Mutations in an antibody Fv against a colicin D immunity domain

The target, a colicin D immunity protein domain-containing protein from Morganellaceae (possibly one domain of it), has the sequence: MYSNSLKLIKLIDAYLEGELLPSDFEKKYIELWRKYRDFDDKGTIKKETQKYLDSIFCAVDAYCSEPSLRDENDLDESGLLFEVNQLNQDWKHIITS

The starting Fv has the sequence: VH: EVQLVQSGAEVKKPGESLKISCKGSGYNITDSYIGWVRQMPGKGLEWMGYINLFFDLIRYSEKFKVQVTISADKSISTAYLQWSSLKASDTAMYYCARADVLKSSFYNYDVWGQGTLVTVSS VL: DIVMTQTPLSLSVTPGQPASISCRSSQSLLGYTGNNYLHWYLQKPGQSPQLLIYEASNRFSGVPDRFSGSGSGTDFTLKISRVEAEDVGVYYCMQARTFLKTFGQGTKVEIK

Folding the sequences together gives this model.
Amino acid sequence: MYSNSLKLIKLIDAYLEGELLPSDFEKKYIELWRKYRDFDDKGTIKKETQKYLDSIFCAVDAYCSEPSLRDENDLDESGLLFEVNQLNQDWKHIITS
Amino acid sequence: EVQLVQSGAEVKKPGESLKISCKGSGYNITDSYIGWVRQMPGKGLEWMGYINLFFDLIRYSEKFKVQVTISADKSISTAYLQWSSLKASDTAMYYCARADVLKSSFYNYDVWGQGTLVTVSS
Amino acid sequence: DIVMTQTPLSLSVTPGQPASISCRSSQSLLGYTGNNYLHWYLQKPGQSPQLLIYEASNRFSGVPDRFSGSGSGTDFTLKISRVEAEDVGVYYCMQARTFLKTFGQGTKVEIK
């Protein structure tokens, strides 16, 4: 049984590698993040990784797939990809240094 | 050690239903997705779709999305490819193949089943 | 869909001689992390396909070093430095840059 934090990390990787539509990523990330929030022992997870997963959740929460419903503060599909990629690169830099 | 074992060859008539299986062993099948690949007699490989068992996602090639159903039963480590009504043009070899979700290169099909020959003729 | 085009479609090789197979994609296969999501498979006569090269240039476990892959973006090459009798079969490239995977048409390699 894998931790929810590991599942979230792998889901982000799959999204960045083109395996997931943005809407699939949004839906699955929210589902897993709620389980991570409620069930994972945060004391066993590095602070930098917690920040990463929470920051990705914020980006996903800002994403709006429907153009007619989107306002200035929402991310479109390309904005979500850009933001997730930046967060991933920053996180990998931190955990490998 | 990682293996995919497919169900045996099938001889069917047009209009009949069929469900073929792909059983994984030697690893946790929920750590992978299972792709299905068609090879018509004398032809190349055609990707049909996959089931991602780690995230419970199913994707189809546009060509096949109304022709087949992909499913799985995680409790017996088995993926399925199913037709509700076979056509003669469905005569082909069908392969399942695994990609590991946990590796950085999980898009490669590193383990293949032996194939299931489906023959549809009146 | 990303279209994959292989050349040649057929190749007759004298044993011990090199062989080269080209695969071209309609879109770049380069990912955000710098990896090329292009894989090579060999289907020997009467057998299932088997992975040879993953991510353009990495030999899969157990694959002899006479096989090498190269290329980036849209143009990829599989080379066999010295073709042996066991290398006969159909070679396929496959793109995995998106969830909609696609194969090239295949290149049949025979010994003449």

Binder residues are marked HC (heavy chain) or LC (light chain), and unmarked residues are the target's. Numbering is sequential along each chain. All structures and binding outcomes here come from computation, not measurement.

The site consists of helical surfaces around an acidic stretch at E17 and E19. HC F54 and HC F55 in CDR-H2 cover Y2, K7, K10 and L11, while HC R59 pairs with D24. CDR-H3 reaches from Y2 to E19, and the light chain meets E17, the G18–L21 loop, L81 and N85. Each trial mutates the best design so far, the incumbent, and is compared with it.

Trial 1 combines HC F55→V, HC S104→V and HC Y107→F, and predicted affinity falls sharply. Valine removes the ring lying against K10 and L11, while HC F107 in CDR-H3 lacks a hydroxyl to offer E17. HC S104 has no lasting contact to lose. The variant cannot be placed reliably, so these explanations are inferences.

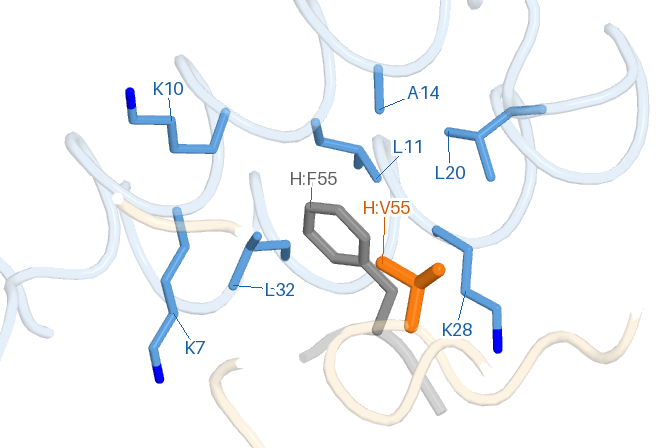
HC F55→V near K10, L11 and K28, with the old side chain gray, the new one orange and target residues blue. Only one of the repeated predictions is pictured each time, with dashes for its possible hydrogen bonds; some don't hold up in repeat predictions, and the text doesn't count them.

Trial 2, HC F55→Y with LC F99→M, is strongly disfavored by the calculation. Tyrosine may push a polar hydroxyl into the nonpolar contact with L11, and methionine replaces a CDR-L3 ring resting on E19 and L21. No dependable structure emerges to test either idea.

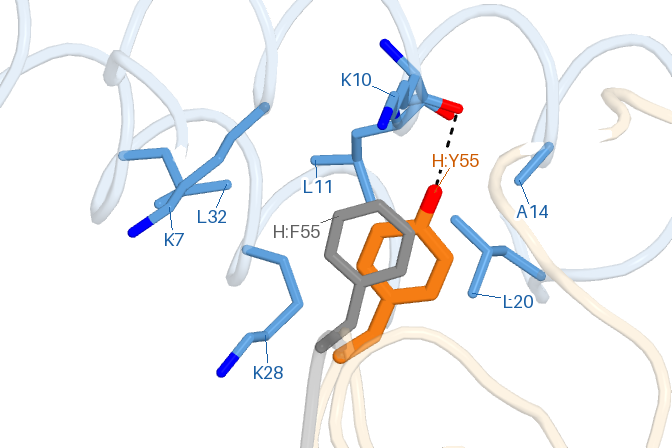
HC F55→Y beside K10, L11 and K28.

In trial 3, HC F55→H and LC Y32→S are predicted to weaken binding greatly. Histidine is more polar than phenylalanine, and serine is probably too short to keep the CDR-L1 contact with L81 and N85. The binding geometry is again uncertain.

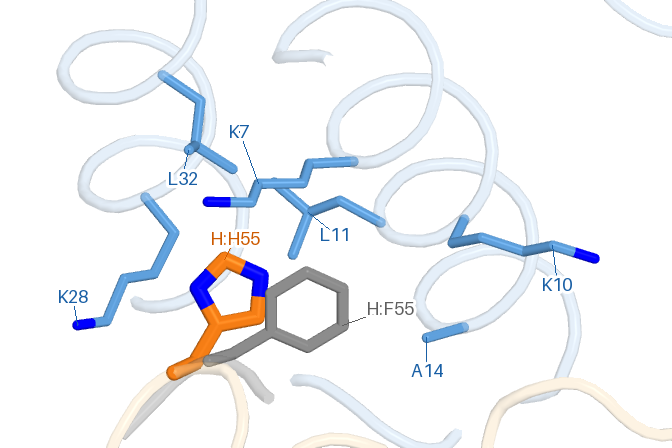
HC F55→H, overlaid on the incumbent's pose, near K10, L11 and K28.

With HC D31→L and HC L102→H in trial 4, predicted affinity falls steeply. Both original residues touch Y2: HC D31 in CDR-H1 hydrogen-bonds to it, and HC L102 in CDR-H3 also reaches K10. A leucine side chain cannot supply that bond, although the variant's contacts are unresolved.

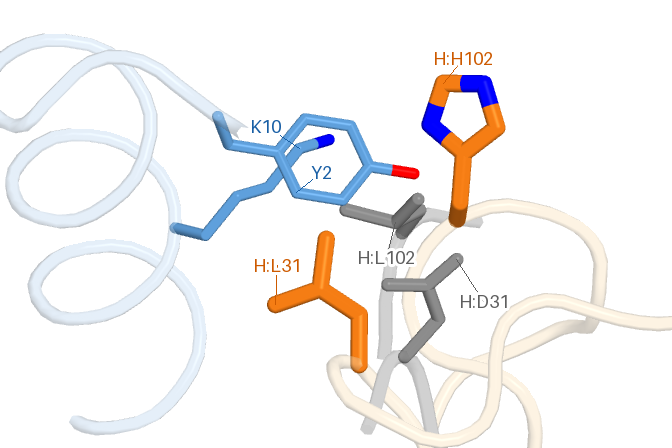
HC L102→H and HC D31→L, overlaid on the incumbent's pose, with Y2 and K10.

Trial 5 introduces HC N52→S, HC Y107→P and LC K101→R, which the calculation disfavors. Proline cannot reproduce the tyrosine's hydrogen bonds to E17 and may distort CDR-H3. Arginine keeps the charge that pairs LC K101 with E19, and HC N52 has no stable contact. Proline is thus a plausible cause, but no reliable pose confirms it.

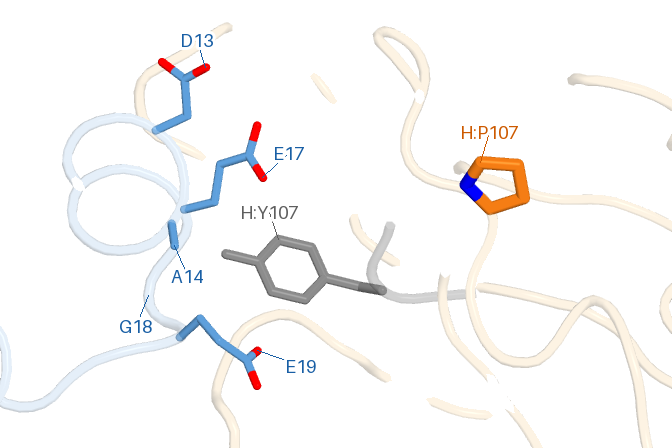
HC Y107→P, overlaid on the incumbent's pose, near E17, G18 and E19.

Trial 6 pairs HC A99→I with LC Y37→R, and predicted affinity rises. The CDR-L1 tyrosine only rests against E17, whereas arginine adds a salt bridge. LC T33 also gains a hydrogen bond to E17, while HC L102 loses its packing against K10. HC position 99 has no persistent contact either way, so charge complementarity is the likelier explanation, though it is not isolated. Both mutations carry forward.

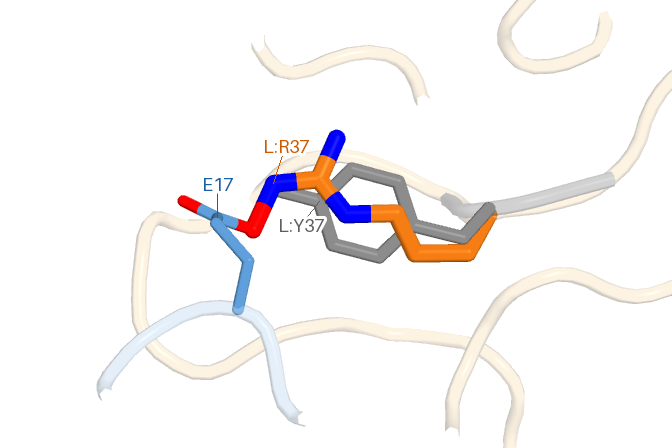
LC Y37→R beside E17.

In trial 7, HC L57→I and HC N108→G are predicted to strengthen binding. Isoleucine in CDR-H2 touches D24 and K28 as leucine does, and HC position 108 in CDR-H3 stays off the target. Elsewhere, HC Y107 stops packing against E17 and E19, HC Y33 meets E19, and LC R37 gains a salt bridge to E19. Glycine may let the loop resettle. This variant becomes the incumbent.

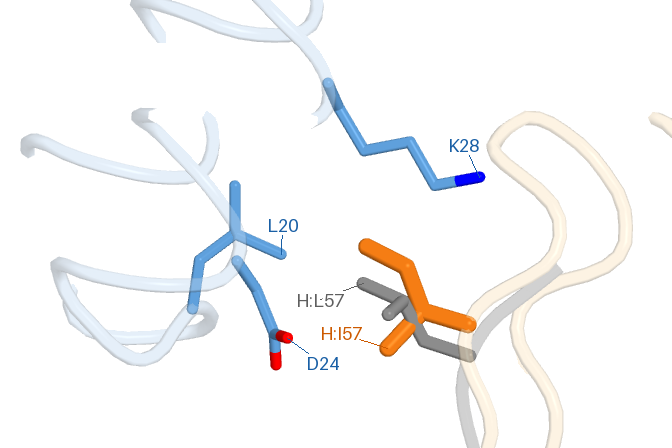
HC L57→I with L20, D24 and K28.

Trial 8 makes HC I57→V and LC Y32→H, and predicted affinity falls by a wide margin. Valine keeps K28 but loses D24, while histidine keeps L81 but loses F82 and N85. Both smaller side chains appear to cover too little surface.

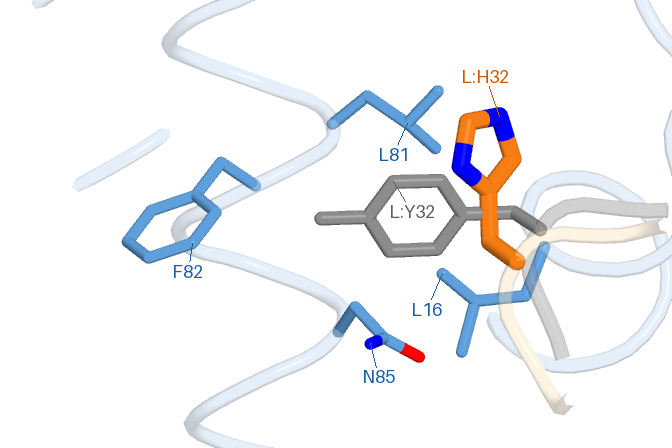
LC Y32→H with L16, L81, F82 and N85.

HC F54→N and HC L102→Y, in trial 9, are heavily disfavored by the calculation. Asparagine gives up the ring's contacts with Y2 and K7. Tyrosine spreads over Y2, L6 and K10 but loses the backbone hydrogen bond to K10, and HC D31 loses its bond to Y2. The broader packing apparently fails to compensate.

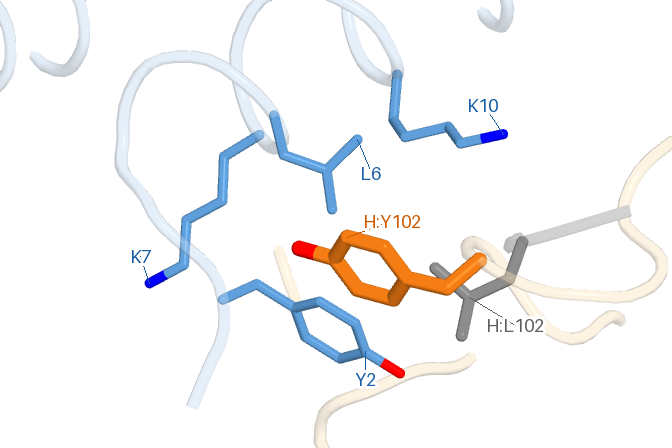
HC L102→Y among Y2, L6, K7 and K10.

Trial 10, HC F54→D with HC F55→W, is predicted to weaken binding severely. Aspartate leaves Y2 and K7 and only grazes K10, despite its complementary charge. Tryptophan extends to A14 and L20 but releases L32, and the HC L102 backbone bond to K10 disappears. Together with trial 9, this suggests that HC position 54 needs nonpolar bulk.

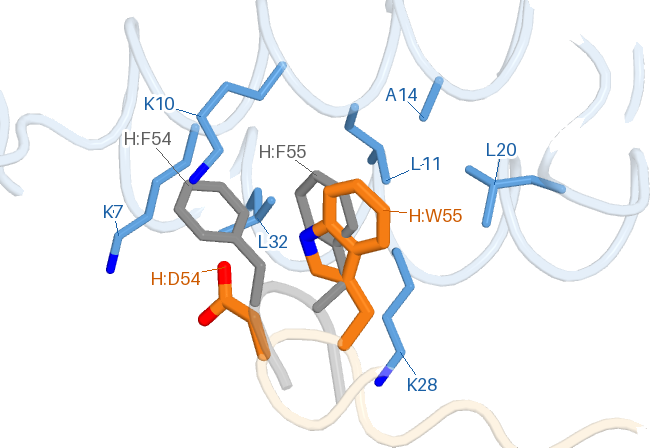
HC F55→W and HC F54→D near K7, K10, L11, A14 and L20.

Trial 11 combines HC I29→F, HC N52→S and HC F106→Q, a set favored by the calculation. The first two positions, in CDR-H1 and CDR-H2, make no steady contact before or after. Glutamine in CDR-H3 drops the phenylalanine's contact with E17, and HC F55 trades L32 for A14. These contacts do not clearly explain the gain. All three mutations enter the incumbent.

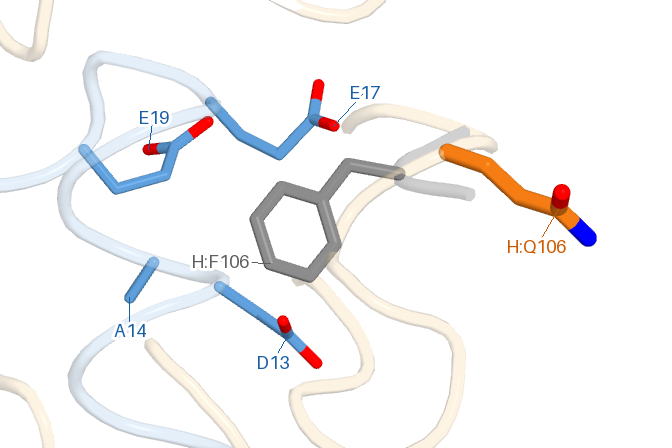
HC F106→Q with D13, A14, E17 and E19.

With HC K103→R, LC N35→K and LC R37→L in trial 12, predicted affinity falls. Leucine merely brushes E17, forfeiting the salt bridges to E17 and E19. The hydrogen bonds from LC N35 and LC T33 to E17 also vanish, though HC S105 gains one. Neither LC K35 nor HC R103 engages the target, suggesting that positive charge must be well placed to help.

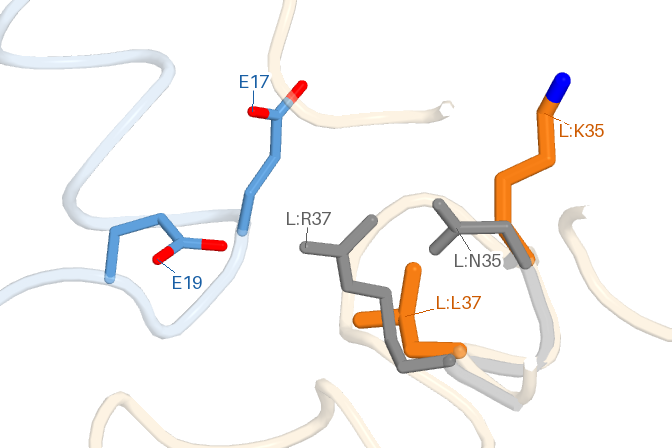
LC R37→L and LC N35→K beside E17 and E19.

In trial 13, HC R59→Q, HC S104→G and LC F99→L leave predicted affinity essentially unchanged. Glutamine turns the D24 salt bridge into a hydrogen bond, and glycine sheds only glancing contacts. Leucine retains the backbone bond to G18 and adds L20. E17 loses light-chain bonds but gains others from HC S105. The changes may cancel, and the incumbent stays.

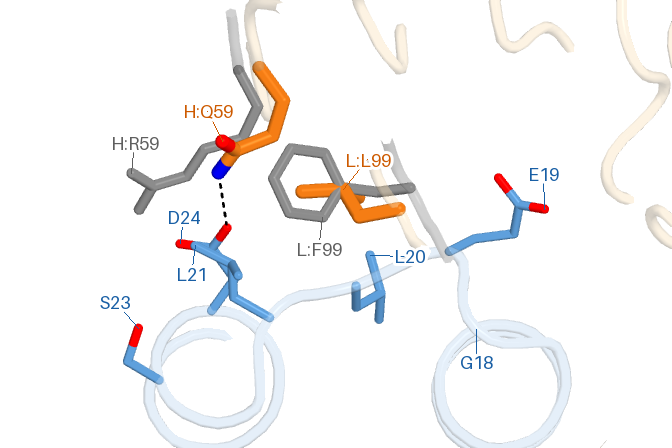
LC F99→L and HC R59→Q with G18, E19, L20, L21 and D24.

Trial 14 brings HC L102→W and LC Y32→K, which are predicted to weaken binding. Tryptophan hydrogen-bonds to Y2 and reaches L6 and K10 but, like tyrosine earlier, loses the backbone bond to K10. Lysine holds L81 without N85, and LC N35 releases E17. These losses seem to outweigh the added contacts.

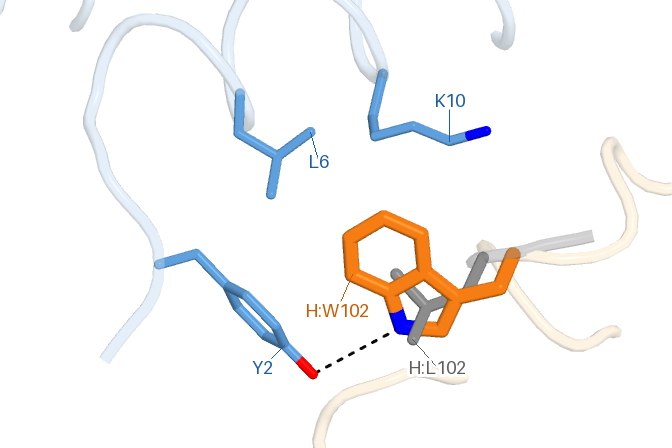
HC L102→W with Y2, L6 and K10.

Trial 15 makes HC F55→D, HC I57→V and HC S105→N, and predicted affinity falls sharply. Aspartate would put a charge where a ring covers K10, L11 and A14. Valine shortens the residue facing D24 and K28, and asparagine alters a contact with E19. With no trustworthy pose, their separate effects are unknown.

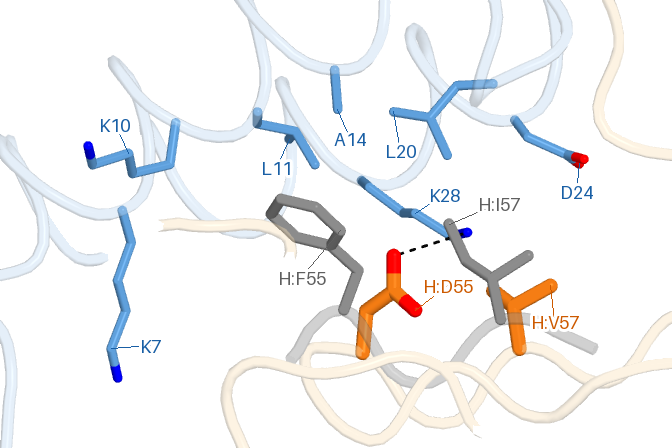
HC F55→D and HC I57→V near K10, L11, A14, D24 and K28.

The best design is that of trial 11, with predicted affinity far above the start. It carries HC I29→F, HC N52→S, HC L57→I, HC A99→I, HC F106→Q, HC N108→G and LC Y37→R, and its interface is modelled with confidence. Its sequence is: VH: EVQLVQSGAEVKKPGESLKISCKGSGYNFTDSYIGWVRQMPGKGLEWMGYISLFFDIIRYSEKFKVQVTISADKSISTAYLQWSSLKASDTAMYYCARIDVLKSSQYGYDVWGQGTLVTVSS VL: DIVMTQTPLSLSVTPGQPASISCRSSQSLLGYTGNNRLHWYLQKPGQSPQLLIYEASNRFSGVPDRFSGSGSGTDFTLKISRVEAEDVGVYYCMQARTFLKTFGQGTKVEIK

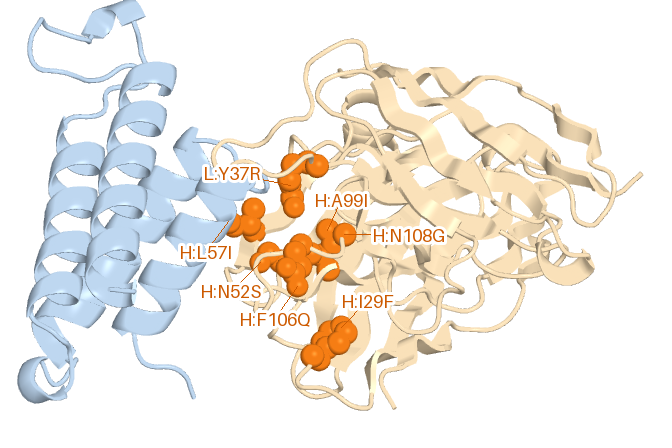
The final complex, with the target pale blue, the binder pale orange and side chains that differ from the start as orange spheres.

Because every trial changes several residues, preferences at single positions are inferred. The predictions favor arginine at LC 37 facing E17 and E19, supported by hydrogen bonds from LC T33 and LC N35 and a salt bridge from LC K101. They favor phenylalanines at HC 54 and HC 55 over the surface from Y2 to A14, isoleucine at HC 57 against D24 and K28, and tyrosine at LC 32 across L81 and N85. Near Y2, they favor keeping HC D31 and HC L102. HC 59 and LC 99 appear more tolerant, accepting glutamine and leucine. The changes to avoid, by these predictions, are replacing either CDR-H2 phenylalanine, shrinking HC 57 or LC 32, putting a ring at HC 102, and removing the charge at LC 37.